# Substitutions in a minibinder against a Cystobacter fibril protein

The target was the fibril protein of Cystobacter: MPVSFRRFLLSTLLLSACGAPLESTSVSPEESLGIVDTALTVSNIRCTRISVQQISCSASASGGSGPLTPLWQQAYQLSGQWEWRVNMPWSEIAWNHVLYCEAPTASSADAALVQVEFKVRDSTGVESEVKSTSFYCTPESIDLFPDLRK

The starting minibinder was: EEYYENKSKEDLEELERLFEKFKKLAEKYGGKLKEIRHLAPYYYSRAKYDDNATKKEFEYALKFLKEKIKELE

The predicted pose of the binder on its target:
């Protein structure tokens, strides 16, 4: 069966990831083989509240060439404002990032809404798509992600 | 619980239209509807940017905005 991978590659090379993209233009190739065909993929970001003020977010990735470097970006939108403020530009942290989501106090309207973004970069500098999730930071210690299944 | 991975252009355009209309109405009324100003950006942002959002949550955002627009008109 393993050999059929190569035979399968011949027929699916046109159908698989290559089929989706205008990337046929970027099929430059120095190492489009294998490295590019093991396209960088990233999971959705999973977040868990770990205290009234902190949320721990994590993600995973696969593919690419060599070790993968996780990168995070964070932005805030204050209550009543419509523009995002980046407060942590793309930074190499870890596969887990703890962010601060303090509920605004009566005397301070910190972030009402926090967005976190994740991507990875492989050893050749190729970057994945960006994944994103957001939270609402309220004055009350509210579970921002209630069990939506019930 | 299925993520809305390939959000349609029509859905995104409707979301934007509703949120823009909501923002204009909300600014006209100042802070009197703070609960609505509080939640509307959350539902909008989840629908537009959050990769963990489901289609049901997207539809909820549209419904929420429509209802609040009607209340403010």
């Amino acid at each position: 069966m393993p050999v059929s991978f190569r035979r399968f590659l011949l027929s699916t090379l046109l159908l698989s990831a290559c089929g989706a993209p205008l990337e046929s233009t970027s099929v430059s190739p120095e190492e489009s083989l294998g490295i590019v065909d093991t396209a960088l993929t990233v999971s959705n970001i999973r977040c868990t509240r770990i205290s009234v003020q902190q949320i721990s977010c994590s993600a995973s990735a696969s593919g690419g060439s060599g070790p993968l470097t996780p990168l995070w970006q964070q932005a805030y939108q204050l209550s009543g404002q419509w523009e995002w403020r980046v407060n942590m530009p793309w930074s190499e942290i870890a596969w887990n990032h703890v962010l601060y989501c303090e509920a605004p106090t009566a005397s301070s309207a910190d972030a009402a809404l926090v967005q976190v973004e994740f991507k990875v970069r492989d050893s050749t500098g190729v970057e994945s798509e960006v994944k994103s999730t957001s939270f609402y930071c309220t004055p009350e210690s509210i579970d921002l992600f209630p069990d939506l299944r019930k | 619980e299925e993520y809305y991975e390939n959000k349609s252009k029509e859905d995104l355009e409707e979301l934007e239209r509703l949120f823009e209309k909501f923002k204009k109405l909300a600014e006209k009324y100042g802070g009197k509807l703070k609960e609505i100003r509080h939640l509307a950006p959350y539902y909008y942002s989840r629908a537009k940017y959050d990769d963990n959002a489901t289609k049901k949550e997207f539809e909820y955002a549209l419904k929420f905005l429509k209802e609040k627009i009607k209340e403010l008109e």

All structures and binding outcomes described here were computed, and none was measured.

Round 1. Modeling suggested that, upon p.Tyr3Pro, p.His38Asn and p.Ser45Asn, the binder gained a great deal of affinity over the starting design. In binder helix 2, His38 had hydrogen-bonded to target Tyr136. The smaller Asn38 still lay against that ring, but also touched target Ala112 and hydrogen-bonded to a target loop at Ser79 and the Gly80 backbone. Binder Asn45 settled against target Trp84, which serine had only grazed, while Pro3 largely withdrew from target Asn44 and binder Asn52 lost its hydrogen bond there. The two new amides plausibly improved the fit, although no single substitution could be credited. All three were carried forward in the incumbent, the best design so far.

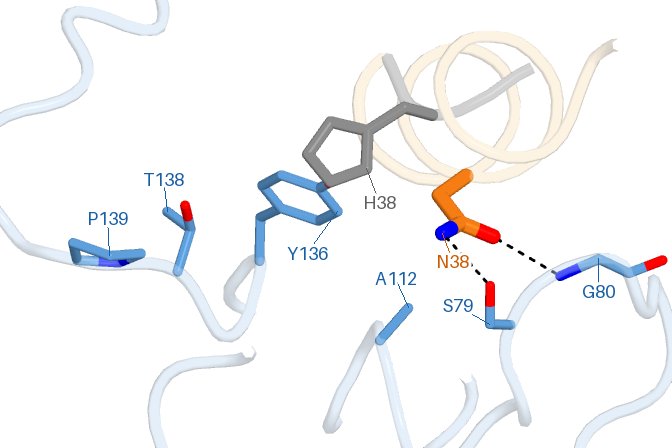
The p.His38Asn site, with the old side chain in gray, the new one in orange, and target Ser79, Gly80, Ala112 and Tyr136 in blue. Here and below, any dashes link polar atoms that lie close in one sampled model; the discussion ignores those that don't recur across predictions.

Round 2. With the incumbent as the baseline, p.Phe22Leu, p.Tyr43Val and p.Asp50Glu sharply lowered predicted affinity. The variant could not be placed reliably, leaving only the old contacts as clues. Binder Phe22 had rested on target Trp82, and Tyr43 on target Leu144 and Phe145, surfaces that smaller aliphatic side chains might not reach. Binder Asp50 had hydrogen-bonded to target Thr133 and the Ser134 backbone, a geometry that the longer glutamate might upset.

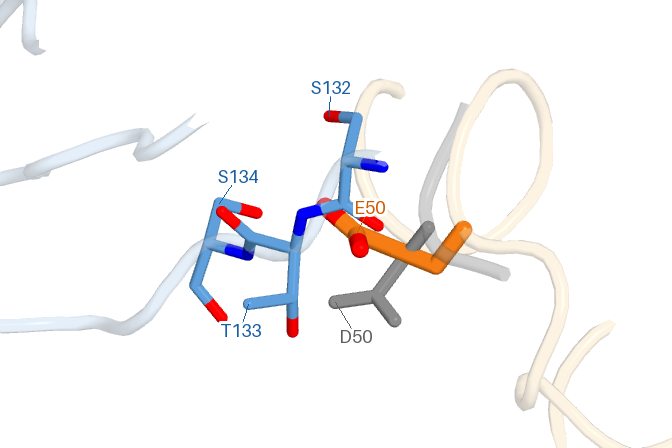
The p.Asp50Glu substitution, laid onto the earlier pose, beside target Ser132, Thr133 and Ser134.

Round 3. Carrying p.Pro41Ser, the design was predicted to bind far more strongly than the incumbent. Proline, in binder helix 2, had lain against target Trp82 and Leu113. Serine gave up the leucine contact, kept the tryptophan and added a hydrogen bond to Gln77 on a target strand. A small, neutral hydroxyl group apparently suited this site, and restoring the backbone NH that proline lacks may also have steadied the helix. This variant became the incumbent.

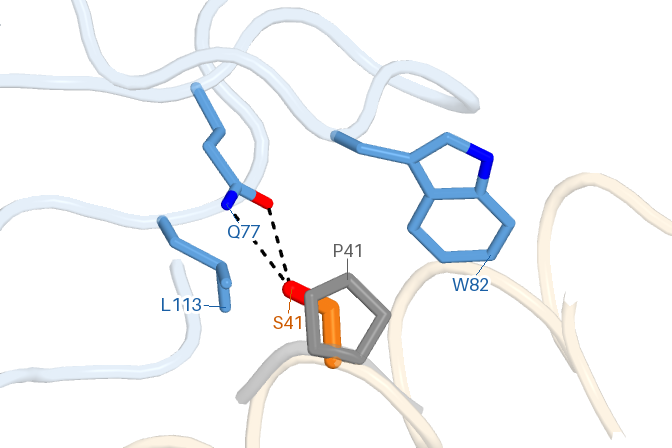
The p.Pro41Ser site with target Gln77, Trp82 and Leu113.

Round 4. Modeling suggested that, upon p.Asp51Ser, the binder lost much of its affinity. Like aspartate, serine in this binder loop hydrogen-bonded to target Asn44 and the Ser132 backbone and touched target Lys131, so the local contacts did not explain the loss. Elsewhere, binder Asn52 lost its hydrogen bond to target Thr133, and Asn38 parted from target Ala112. Aspartate may have helped to shape the loop, or offered a favorable charge near the target lysine.

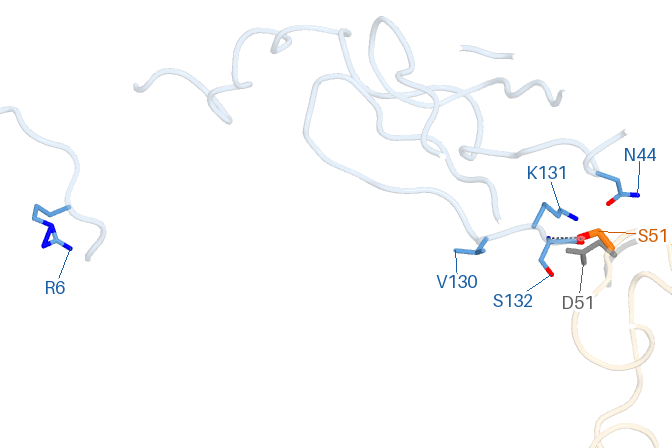
The p.Asp51Ser site with target Asn44, Lys131 and Ser132.

Round 5. Relative to the incumbent, p.Phe19Trp, p.Asn38Lys and p.Asp50Glu greatly reduced computed affinity, and no dependable complex emerged. Binder Phe19 had touched target Trp82, where a larger ring might crowd. A long, charged lysine seemed unlikely to reproduce the hydrogen bonds from binder Asn38 to target Ser79 and Gly80. Glutamate at binder position 50 had now appeared in two poor variants, but never alone.

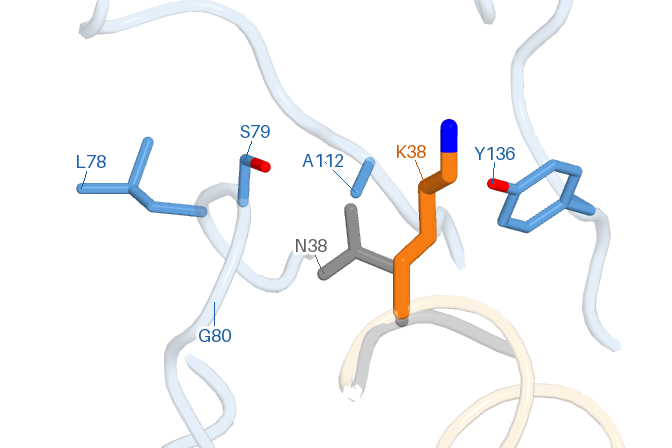
The p.Asn38Lys substitution, superimposed on the earlier pose, near target Ser79, Gly80 and Tyr136.

Round 6. Carrying p.Asn45Glu, p.Tyr49Trp and p.Asn52Gln, the design was expected to be a much weaker binder than the incumbent. Binder Glu45 kept the hydrogen bond that Asn45 by then made to target Trp84 and added one to target Gln115. Binder Trp49 reached target Pro2 and bonded through its backbone to target Ser132. However, binder Gln52 lost the bond to target Thr133, and Asp51 its backbone bond to target Asn44. Loosening this binder loop, or adding a charge at position 45, may have outweighed the new contacts.

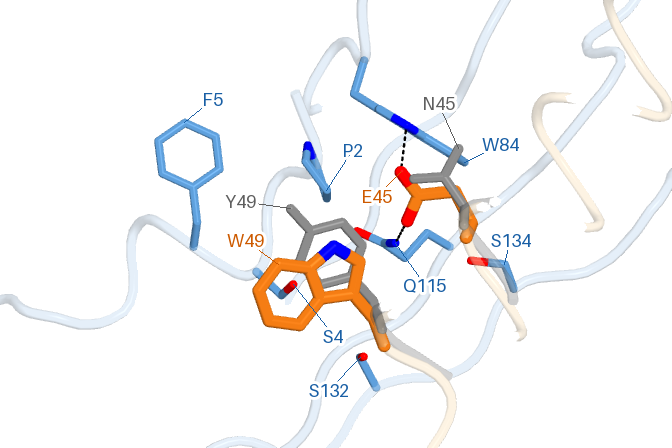
The p.Asn45Glu and p.Tyr49Trp sites with target Pro2, Trp84, Gln115 and Ser132.

Round 7. Modeling suggested that p.Asn38Phe alone cost the binder much of its affinity. Its position on the target became uncertain. Asparagine had fitted among target Ser79, Gly80, Ala112 and Tyr136, combining close packing with hydrogen bonds. A phenyl ring is bulkier and cannot make those bonds, so the site appeared to prefer a compact polar group.

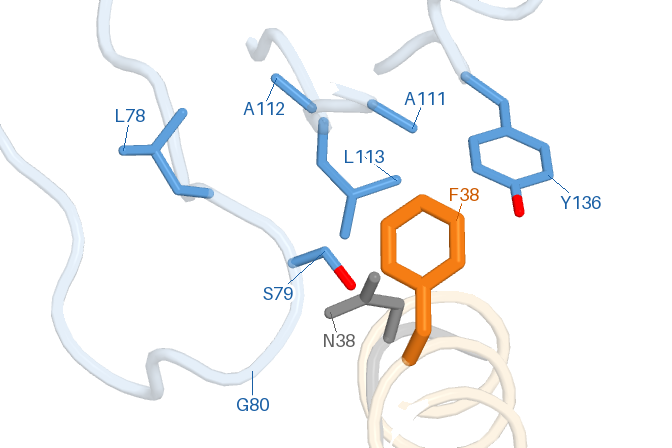
The p.Asn38Phe site with target Ser79, Gly80, Ala112 and Tyr136.

Round 8. With the incumbent as the baseline, p.Lys34Asp, p.Tyr42Ile and p.Asn52Asp lowered predicted affinity steeply, leaving no trustworthy binding mode. Binder Tyr42 had covered a hydrophobic patch of target Leu113, Phe135, Tyr136, Leu144 and Phe145, which isoleucine probably could not span. Binder Asn52 had bonded to target Thr133 and the Ile45 backbone, and aspartate lacks its side-chain hydrogen-bond donor. Binder Lys34 had only brushed the target, but the three effects could not be separated.

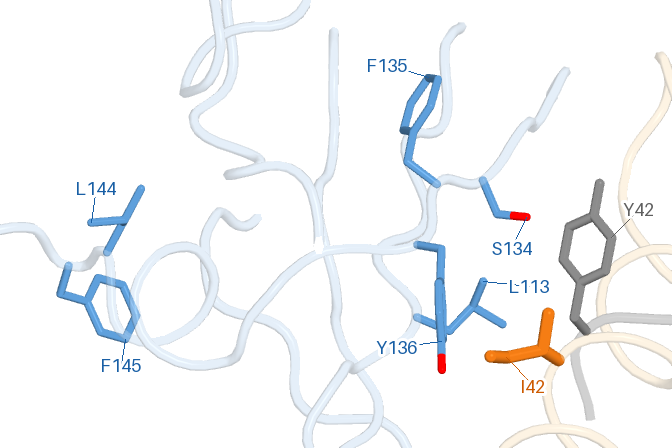
The p.Tyr42Ile site with target Leu113, Phe135, Tyr136, Leu144 and Phe145.

Round 9. Carrying p.Pro3Lys, p.Tyr42Gln and p.Tyr43Arg, the design was predicted to bind far more weakly than the incumbent. No reliable arrangement was found. Binder Pro3 had made little contact, whereas both tyrosines had lain against target Leu144 and Phe145, with Tyr43 also bonding to the leucine's backbone. Polar and charged replacements presumably matched this nonpolar surface poorly.

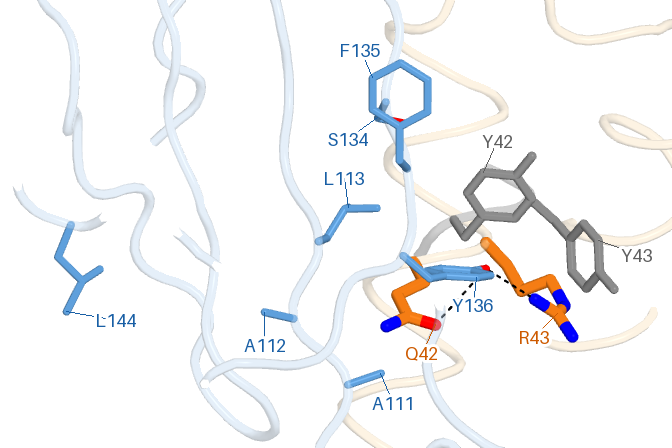
The p.Tyr42Gln and p.Tyr43Arg sites with target Leu113, Phe135, Tyr136 and Leu144.

Round 10. Modeling suggested that, upon p.Ser41Asp, the binder suffered a large loss of affinity. Aspartate kept both the hydrogen bond to target Gln77 and the contact with target Trp82. Around it, however, binder Phe22 left that tryptophan, and binder Arg37 and Asn45 lost their bonds to target Gly80 and Trp84, respectively. Bonding to the glutamine was therefore not enough. A carboxylate is costly to withdraw from water and may have disturbed this aromatic neighborhood.

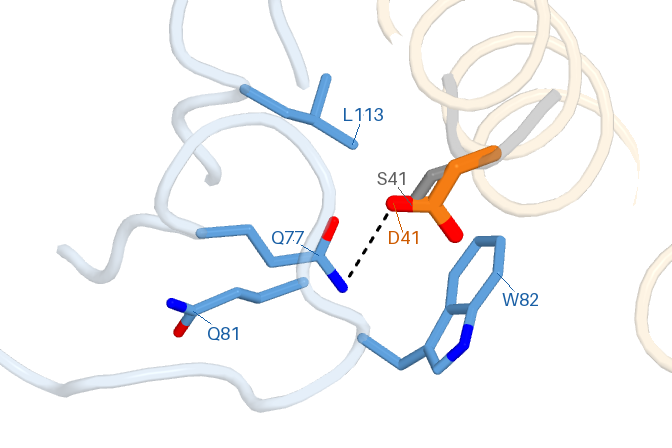
The p.Ser41Asp site with target Gln77, Gln81, Trp82 and Leu113.

Round 11. Against the incumbent, p.Arg37Asn, p.Tyr42Phe and p.Tyr49Phe kept predicted affinity near baseline. Binder Phe42 covered the same hydrophobic patch as tyrosine, suggesting that the ring mattered more than its hydroxyl. Binder Asn37 stayed on target Trp82 without arginine's bond to the target Gly80 backbone, and position 49 remained peripheral. With no clear gain, the substitutions were not adopted.

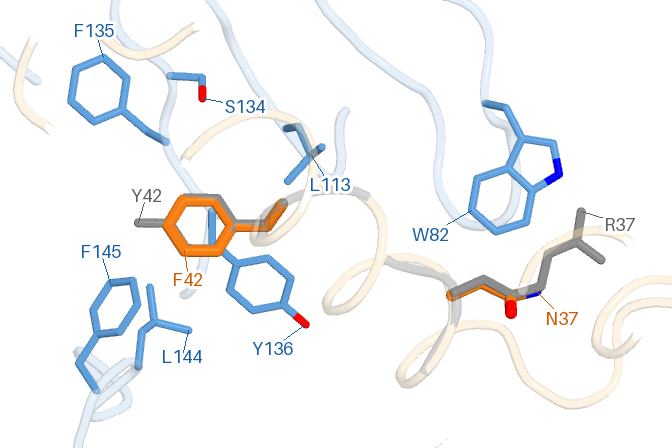
The p.Tyr42Phe and p.Arg37Asn sites with target Trp82, Leu113, Phe135, Tyr136 and Phe145.

Round 12. Carrying p.Asn45Tyr, the design was expected to bind about as well as the incumbent. Tyrosine lost the hydrogen bond to target Trp84 but still lay against its ring. Either the bond contributed little or the larger aromatic surface compensated for it. The incumbent kept Asn45.

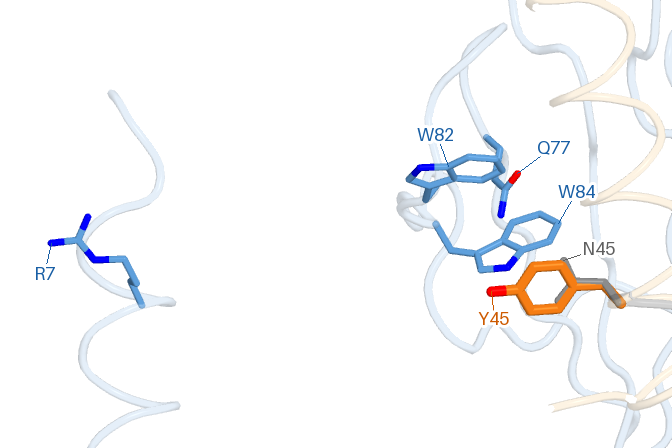
The p.Asn45Tyr site with target Arg7, Gln77, Trp82 and Trp84.

Round 13. Modeling suggested that, upon p.Phe19Tyr, p.Asn45Gly and p.Asp51Lys, affinity fell sharply, and the complex could not be modeled with confidence. Lysine at binder position 51 would bring a like charge close to target Lys131. Glycine removed the side chain that had met target Trp84 and may have destabilized binder helix 2, while Tyr19 added a hydroxyl near target Trp82. Any of these could have contributed.

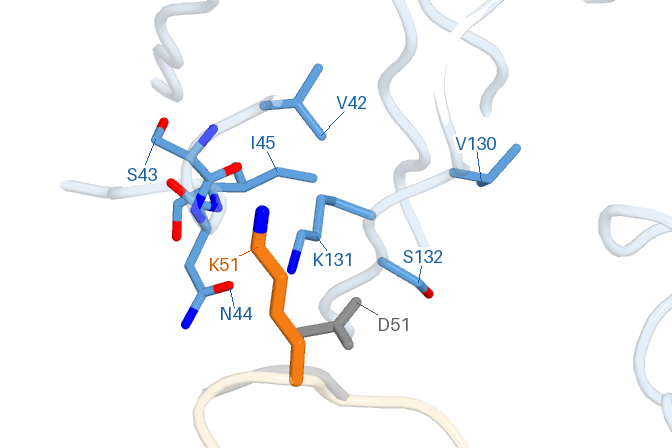
The p.Asp51Lys substitution, laid onto the earlier pose, beside target Asn44, Lys131 and Ser132.

Round 14. With the incumbent as the baseline, p.Arg37Tyr greatly lowered computed affinity. Tyrosine lay against target Gly80 and Trp82, exchanging arginine's hydrogen bond to the glycine backbone for one to the tryptophan. The binder shifted, separating its Phe22 from target Trp82 and its Asn38 from target Ala112 and Tyr136. Because the glycine bond had been lost without apparent cost in round 11, displacement by the rigid ring seemed the likelier cause.

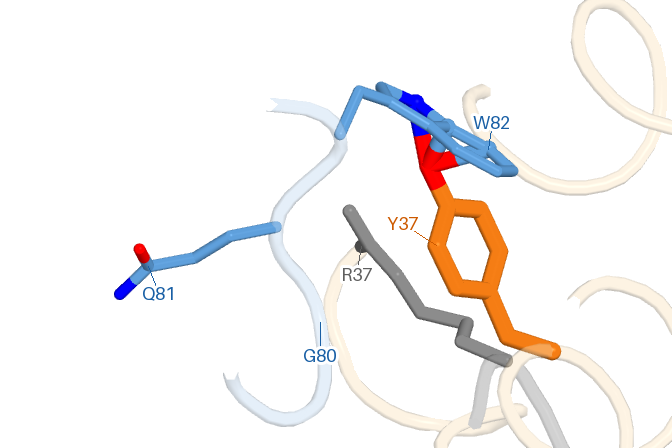
The p.Arg37Tyr site with target Gly80, Gln81 and Trp82.

Round 15. Carrying p.Asn38Ser, p.Tyr42Val and p.Glu57Val, the design was predicted to be a far weaker binder than the incumbent, with no well-defined placement. Serine may have been too short to bridge target Ser79 and Gly80, and valine at binder position 42 too small for the hydrophobic patch. Glu57, in binder helix 3, had touched target Phe145, so three contact sites were altered at once.

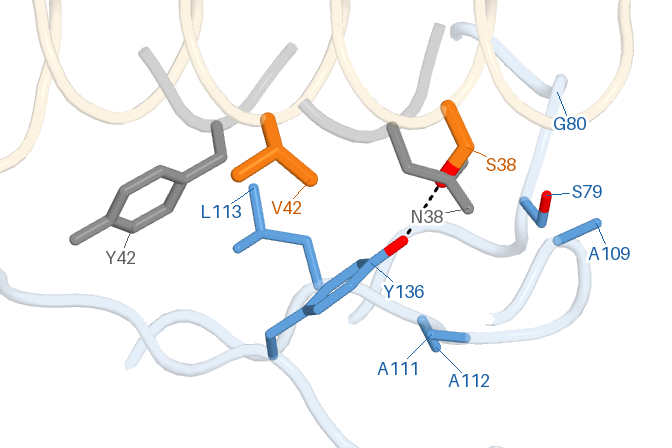
The p.Asn38Ser and p.Tyr42Val sites with target Ser79, Gly80, Leu113 and Tyr136.

Round 16. Modeling suggested that, upon p.Tyr60His, the binder lost a great deal of affinity. From binder helix 3, tyrosine had rested on target Phe145 and Pro146, whereas the smaller, more polar histidine made no lasting contact. Binder Asn38, Leu39 and Tyr42 also parted from target Ala112, Tyr136 and Phe135, respectively. New contacts, including a salt bridge from binder Lys34 to target Asp110, did not compensate. The tyrosine probably helped to seat the wider interface.

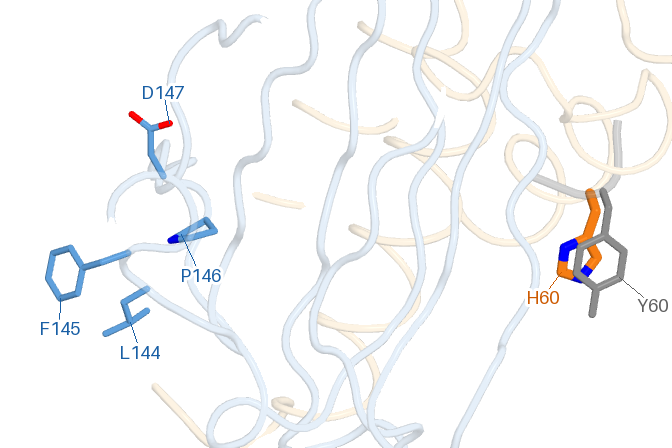
The p.Tyr60His site with target Leu144, Phe145, Pro146 and Asp147.

Round 17. Relative to the incumbent, p.Tyr42Ala, p.Tyr49Arg and p.Asp50Gln reduced predicted affinity severely and left the binding geometry unresolved. Alanine removed the ring that had covered the target's hydrophobic patch, and glutamine may have disrupted the bonds to target Thr133 and Ser134. Arginine added a positive charge near target Arg7. Their individual contributions remained unknown.

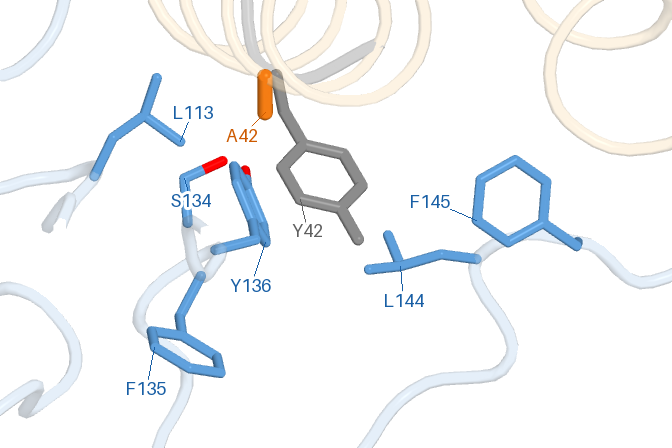
The p.Tyr42Ala substitution, superimposed on the earlier pose, among target Leu113, Phe135, Tyr136 and Phe145.

The best design overall was the incumbent from round 3, which combined p.Tyr3Pro, p.His38Asn, p.Pro41Ser and p.Ser45Asn and was predicted to bind far better than the start. Its sequence was: EEPYENKSKEDLEELERLFEKFKKLAEKYGGKLKEIRNLASYYYNRAKYDDNATKKEFEYALKFLKEKIKELE

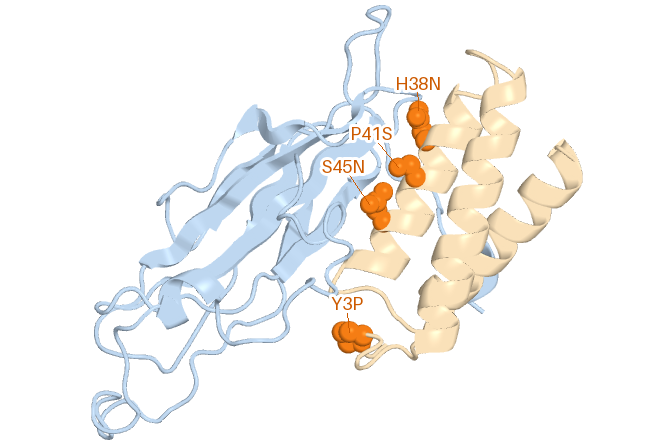
The final complex, with the target in pale blue, the binder in pale orange and the side chains that differed from the start as orange spheres.

For this target, the predictions favored a binder whose helix 2 combined compact, neutral polar groups with aromatic rings. Single substitutions supported asparagine at binder position 38, facing target Ser79 and Gly80, and serine at 41, facing target Gln77. They also supported Tyr60 in helix 3, against target Phe145 and Pro146. Combined substitutions suggested tyrosine or phenylalanine at binder position 42, and tyrosine at 43, for the hydrophobic surface around target Leu144 and Phe145.

In the favored model, binder Phe19, Phe22, Lys23 and Arg37 surrounded target Trp82, while the binder loop of Asp50, Asp51 and Asn52 gripped the target strand from Lys131 to Ser134. Within that loop, only the preference for Asp51 was tested alone. Binder position 45 accepted either asparagine or tyrosine against target Trp84.

The predictions disfavored a bulky ring at binder position 37 or 38, proline or aspartate at 41, serine at 51 and histidine at 60, as well as every variant that lacked a ring at 42 or altered positions 50 to 52. They favored new contacts only when the existing packing and hydrogen bonds stayed largely intact.